# Shaping a nanobody against a thioredoxin-like protein

The target is a thioredoxin-like protein, or possibly one domain of it. Its site spans helices and loops, mixing aromatic side chains with charged ones, many of them basic.

Target sequence: MKYKFLFALLLACTAFVANAQDMANFKLYSPTENAEEGLKKAIAQAKAEKKHVFVQIGGNWCVWCARFNDYATTDTQIDSLVKANYVVYHLNYSKENKNEKILAKYGYPQRFGFPVFLVLDAAGNRLHTQDSGLLEAGKGYDKNKVMTFFTNWAPQALDGEQYKKW

Starting nanobody sequence: EVQLVESGGGLVQPGGSLRLSCAASGFFDDDDRLSWVRQAPGKGLEWVATIYQSGDFTDYVDSVKGRFTISRDNAKKSLYLQMNSLRAEDTAVYYCAKKRGGGYLATSRGQGTLVTVSS

Predicted complex (target, then binder):
């Protein structure tokens, strides 16, 4: 009973501190990166690997961007689905660099708030814009909605061969 | 559902100052993106300012830069707009707004507070 109480107290302390520190060290986005060149490289990799491009638009200031990144990279099913089907690109939007030209090219996705997601095909054409708010559950994300989003926009979902027998 | 209530409007002379407040009742996520928008008589809605969770990421329409300051107090579930050096062109009904999910037009706002700058 004593060591179980101490163990529970220790777990509660670590969980509380971890949430407070995530934003202090969250450095997923680069305000100084040339986004045209970075996205061009991601598209080229997607073409080589027969994947789509998953563009996460946000910034290091963005709590919901940190929550999504943590959720999508620590859940083994979501992480596996993403790695199998997508090249991920993190596109910065911040006070220092709002990337206005490239965002205008892709239909002003910032109008949905942050994070906001684009799916591009291997040729760089925009297939989808996803308002991430529609994937939320409480202070996090809904597993089923997130898995469905990635499944619906993966390359196989848009392969016309499977629809010949529909 | 979240209710938003704006206050602090009134009649002021050009060059004067006002501080607008917006109180939220119900759920208030301190991660929300919060904005002020305004509607001048006979005109459409105009975006004025936005503040993000960090409080130091703010943005303003050019016509108010250097005169208006947006701020938030998450513990009080409140949003503020400090308006200095007011001009006749600032006359409008001011609304606070928060972006809900579900698209460009899915914005919650209150009934507004009237600011009249009389020359």

All structures and binding outcomes here come from computation rather than measurement. Residues are numbered sequentially along each chain, not by an antibody scheme.

In the starting model, binder Asp29, Asp31 and Asp59 form salt bridges with target Lys139, Arg67 and Lys98, respectively. Each variant makes substitutions in the template, meaning the best binder so far.

## Asp31Gln + Lys99His

Binder Asp31, in CDR1, pairs with target Arg67. Lys99, in CDR3, hydrogen-bonds to the backbone of target Arg111 and rests against Phe112. In the model, does replacing both tighten or loosen the complex?

Prediction: It loosens the complex, and the template stays.

The variant cannot be placed reliably. Neutral glutamine cannot keep the salt bridge, and histidine lacks lysine's reach, so either could be responsible.

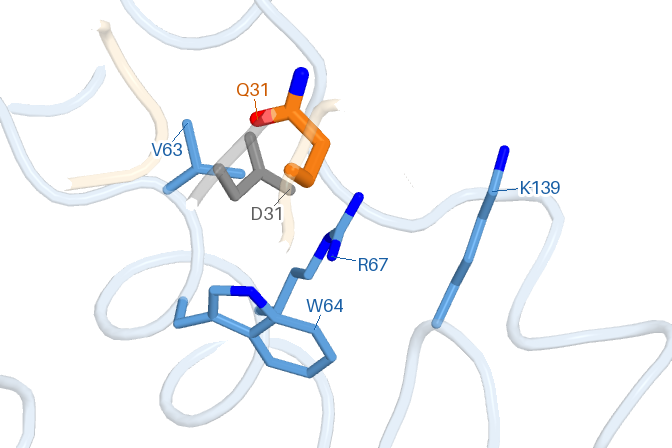
Asp31Gln is shown with the old side chain gray, the new one orange, and target Val63, Trp64, Arg67 and Lys139 blue. Throughout, dashed lines are the polar contacts of just the one model drawn; the description keeps to bonds found in a majority of the models.

## Tyr52Ile + Phe57Asp

In CDR2, Tyr52 lies against target Trp61 and Phe114, while Phe57 covers target Trp61, Tyr93, Ser94 and Lys95. Would you expect isoleucine and aspartate here to give the target a stronger partner?

Prediction: No, a weaker one, so neither is kept.

No dependable pose emerges. Removing both rings and putting a charge beside target Trp61 probably undermines hydrophobic packing.

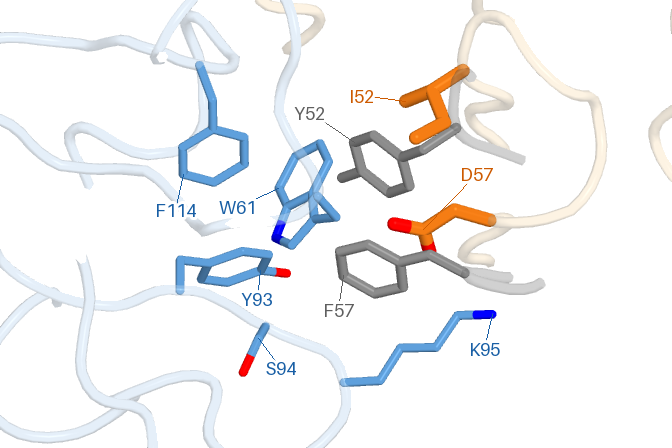
Tyr52Ile + Phe57Asp is shown with target Trp61, Tyr93, Ser94, Lys95 and Phe114.

## Tyr52Phe

This substitution removes only the hydroxyl from the binder ring touching target Trp61 and Phe114. Rank it against the template: which binds more strongly?

Prediction: Neither; they look equivalent, and Tyr52 stays.

Phenylalanine meets the same target residues, suggesting that the ring does the work and the hydroxyl adds little.

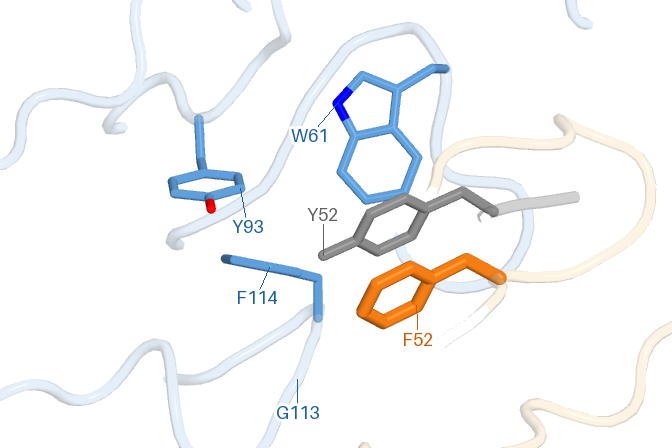
Tyr52Phe appears beside target Trp61, Tyr93, Gly113 and Phe114.

## Phe57Trp + Gly103Val

Binder Phe57 sits on the target patch around Trp61 and Tyr93, while Gly103 in CDR3 has no consistent partner. Does enlarging both tighten or loosen the modelled complex?

Prediction: It loosens the complex, and both are dropped.

The model finds no convincing placement. Tryptophan may be too bulky, or valine may restrict a loop that needs glycine's flexibility.

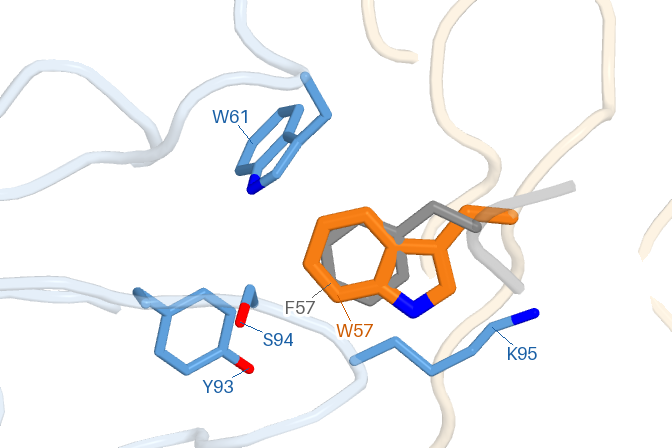
Phe57Trp is drawn with target Trp61, Tyr93, Ser94 and Lys95.

## Phe57Thr + Gly103Leu

Here the binder ring on that patch becomes a small, polar threonine, and the unengaged Gly103 becomes leucine. Does the target gain a stronger partner?

Prediction: No, a weaker one, leaving the template unchanged.

The pose is again uncertain. Threonine may cover too little surface, although the loss of Gly103, shared with the previous variant, could explain both results.

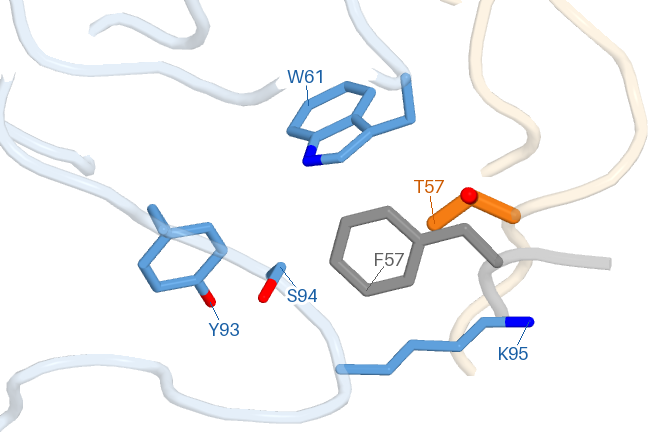
Phe57Thr appears with target Trp61, Tyr93, Ser94 and Lys95.

## Phe57Leu

Leucine replaces the binder ring that touches target Trp61, Tyr93, Ser94 and Lys95, with nothing else altered. Which binds more strongly, variant or template?

Prediction: The variant appears stronger and becomes the template.

Leu57 keeps those neighbours. The backbone of binder Thr58 gains a hydrogen bond to target Lys98, and binder Asp59 gains one to target Tyr93. A smaller, still hydrophobic side chain plausibly lets this stretch settle closer.

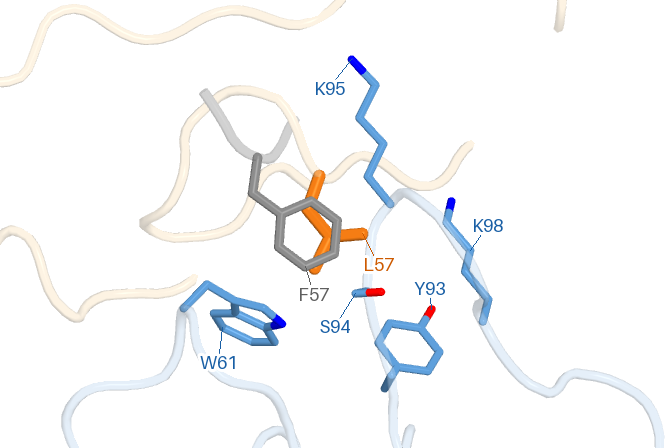
Phe57Leu is shown among target Trp61, Tyr93, Ser94, Lys95 and Lys98.

## Tyr52Val + Gly103Asp

Binder Tyr52 leans on target Trp61 and Phe114, and Gly103 now just grazes target Arg111. Do these substitutions tighten or loosen the modelled complex?

Prediction: They loosen it greatly and are discarded.

No reliable pose remains. Valine probably cannot fill the ring's space, and aspartate may disturb CDR3 despite the arginine nearby on the target.

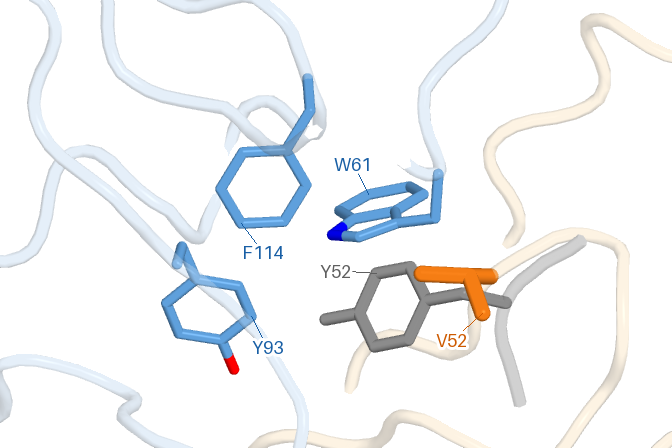
Tyr52Val is drawn beside target Trp61, Tyr93 and Phe114.

## Arg33Tyr + Tyr52Trp + Leu57Tyr

Arg33 in CDR1 brushes the target from Gln110 to Gly113, while binder Tyr52 and Leu57 both contact target Trp61. Would bulky aromatics at all three positions make a stronger partner?

Prediction: No, a weaker one, and the template stands.

The variant's position is unresolved. Crowding around target Trp61 is plausible, but losing binder Arg33 could also matter.

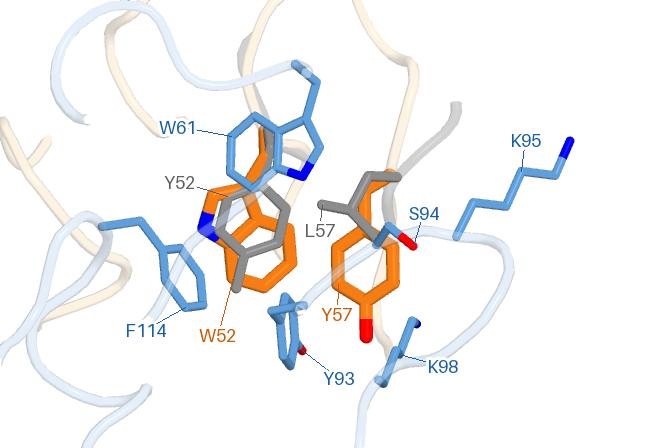
Tyr52Trp + Leu57Tyr is laid onto the earlier design's pose, beside target Trp61, Tyr93, Lys95 and Phe114.

## Tyr104His

Tyr104 in CDR3 makes no lasting contact with the target. Rank a histidine here against the template: which binds more strongly?

Prediction: The variant appears stronger, so His104 is carried forward.

His104 rests against target Arg111, and their backbones form a hydrogen bond. The smaller ring may let the loop approach where tyrosine fits poorly.

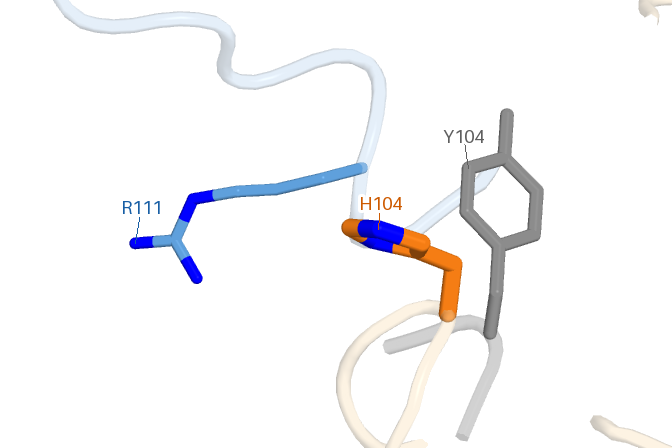
Tyr104His appears next to target Arg111.

## Gln53Glu + Gly102Ser

Gln53 in CDR2 touches target Val63 and hydrogen-bonds to the backbone of Trp61. In CDR3, the Gly102 backbone bonds to target Asp131. Does this pair of substitutions tighten or loosen the modelled complex?

Prediction: It tightens the complex, and both join the template.

Glu53 lies against target Trp61 and hydrogen-bonds to the Val63 backbone. Ser102 bonds backbone to backbone with target Phe114, touches Pro115, and hydrogen-bonds with Ser132, Gly133 and Glu136.

Binder Arg33 moves its hydrogen bond from the backbone of target Phe112 to that of Phe114 and leaves Gly113, while His104 loses its backbone bond to target Arg111. The new network seems to outweigh these losses, though neither substitution can be credited alone.

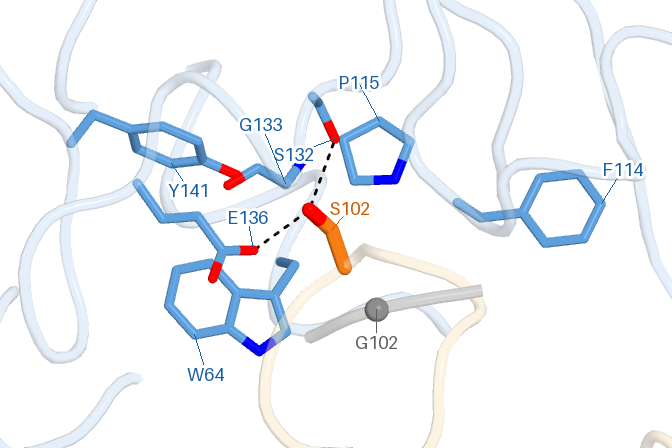
Gly102Ser is shown with the old binder laid onto the new pose, near target Phe114, Pro115, Ser132, Gly133 and Glu136.

## Leu57Met + Ala106Ile + Thr107Asp

Binder Leu57 covers target Trp61, Tyr93, Ser94 and Lys95, whereas Ala106 and Thr107 in CDR3 have no persistent partners. Does this combination offer the target a stronger binder?

Prediction: Yes, a stronger one, and all three are kept.

Met57 covers the same patch, and Ile106 and Asp107 remain unengaged. The contacts do not explain the gain.

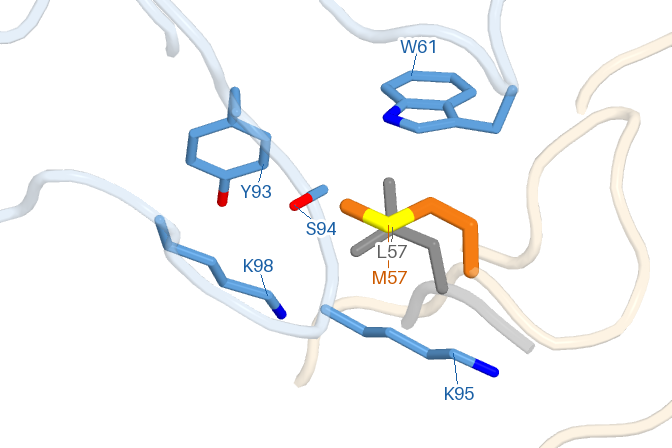
Leu57Met is drawn among target Trp61, Tyr93, Ser94, Lys95 and Lys98.

## Leu34Phe + Ser102Gly

Leu34 in CDR1 has no regular target contact. Binder Ser102 now touches target Trp64 and hydrogen-bonds with Phe114, Ser132 and Glu136. With both replaced, which binds more strongly, variant or template?

Prediction: The variant appears stronger and takes over as template.

Gly102 keeps the backbone bonds to target Phe114 and Glu136, and binder His104 gains a hydrogen bond to target Asp131. Serine's side chain thus seems dispensable here. Phe34 does not engage the target and might act through the nanobody's own packing, but its effect is not isolated.

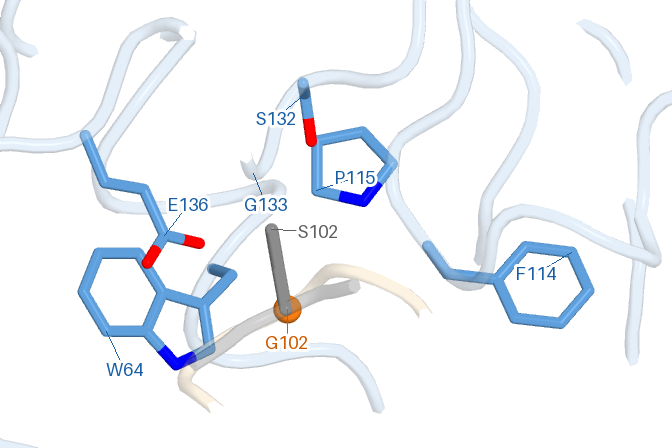
Ser102Gly appears with target Trp64, Phe114, Ser132 and Glu136.

## Met57Leu

Binder Met57, lying on target Trp61, Tyr93, Ser94 and Lys95, returns to leucine. Does that tighten or loosen the complex?

Prediction: Neither; modelled binding is about the same, and Met57 stays.

Leucine touches the same residues, and binder Arg33 adds contact with target Phe114. The tie hints that the earlier three-substitution gain involves Ile106 or Asp107, although the template has since changed.

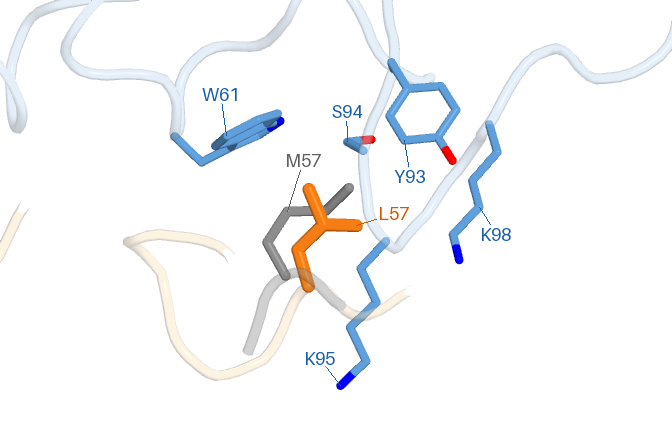
Met57Leu is shown beside target Trp61, Tyr93, Ser94, Lys95 and Lys98.

## Met57Phe + His104Tyr + Ile106Phe

Binder Met57 occupies that same patch, and Ile106 is unengaged. His104 now rests on target Phe112, bonds with it backbone to backbone, and hydrogen-bonds to Asp131. Do these substitutions make a stronger partner?

Prediction: No, a far weaker one, so none is kept.

Phe57 retains the patch, but neither Tyr104 nor Phe106 holds the target. Binder Thr58 and Gly102 lose their bonds to target Lys98 and Phe114, respectively, and binder Asp59 stops packing against target Tyr93. Restoring Phe57 and Tyr104, each previously bettered by a single substitution, probably contributes.

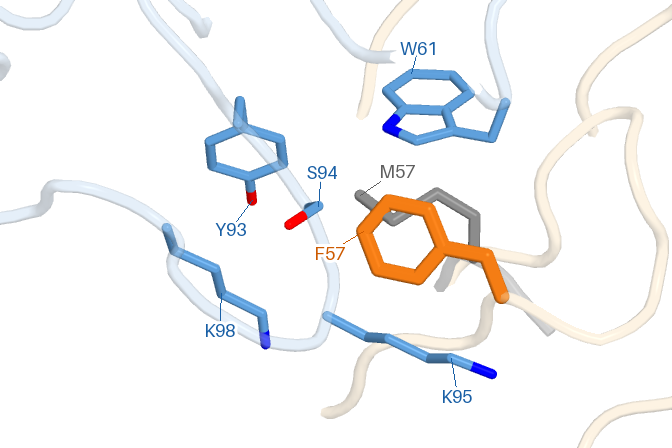
Met57Phe is drawn with target Trp61, Tyr93, Ser94, Lys95 and Lys98.

## Glu53Val + His104Tyr

Binder Glu53 contacts target Trp61 and Val63, while His104 engages target Phe112 and Asp131. Rank this variant against the template: which binds more strongly?

Prediction: The template is expected to bind far more strongly and is retained.

Neither new residue keeps a stable contact, and the pose shifts. Binder Gly102 loses its bonds to target Phe114 and Glu136, and binder Arg33 switches from the backbone of target Phe114 to Phe112. Losing polar anchors in both loops likely unseats the nanobody.

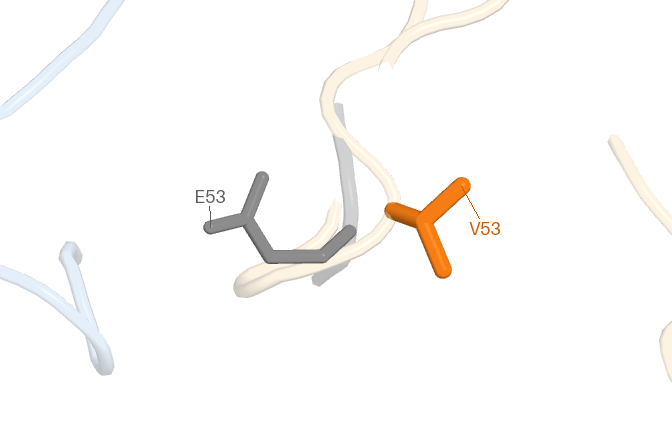
Glu53Val is shown with the old binder laid onto the new pose and no target residue close enough to draw.

## The final design

The best design overall is the Leu34Phe + Ser102Gly variant. Relative to the start, it carries Leu34Phe + Gln53Glu + Phe57Met + Tyr104His + Ala106Ile + Thr107Asp. Its predicted binding is far better, and its interface is modelled with confidence.

Final sequence: EVQLVESGGGLVQPGGSLRLSCAASGFFDDDDRFSWVRQAPGKGLEWVATIYESGDMTDYVDSVKGRFTISRDNAKKSLYLQMNSLRAEDTAVYYCAKKRGGGHLIDSRGQGTLVTVSS

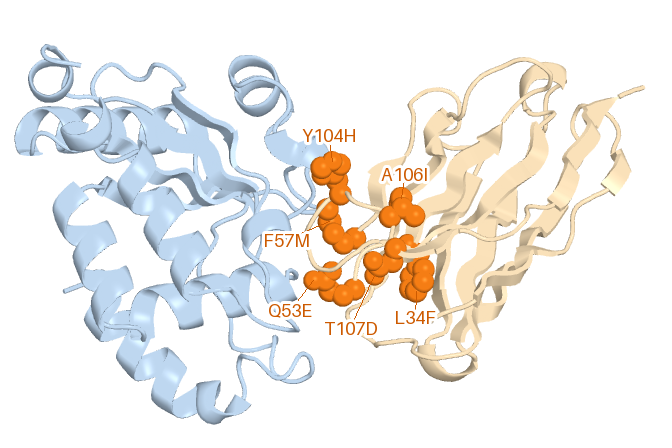
The final complex shows the target pale blue, the binder pale orange, and side chains that differ from the start as orange spheres.

## What this target wants

In CDR2, the predictions favor well-sized hydrophobic side chains around target Trp61: tyrosine or phenylalanine at binder position 52, and leucine or methionine at 57. The favored design also has Glu53, never tested alone, and keeps Asp29, Asp31 and Asp59 opposite target Lys139, Arg67 and Lys98.

In CDR3, they favor histidine at 104, facing target Phe112 and Asp131, and glycine or serine at 102, whose backbone reaches target Phe114 and Glu136. Binder Arg33 also bonds to the Phe114 backbone.

They disfavor phenylalanine at 57 and tyrosine at 104. Variants that replace Gly103, put isoleucine, valine or tryptophan at 52, or put polar or larger aromatic residues at 57 also fare worse, though these cautions rest on combined substitutions.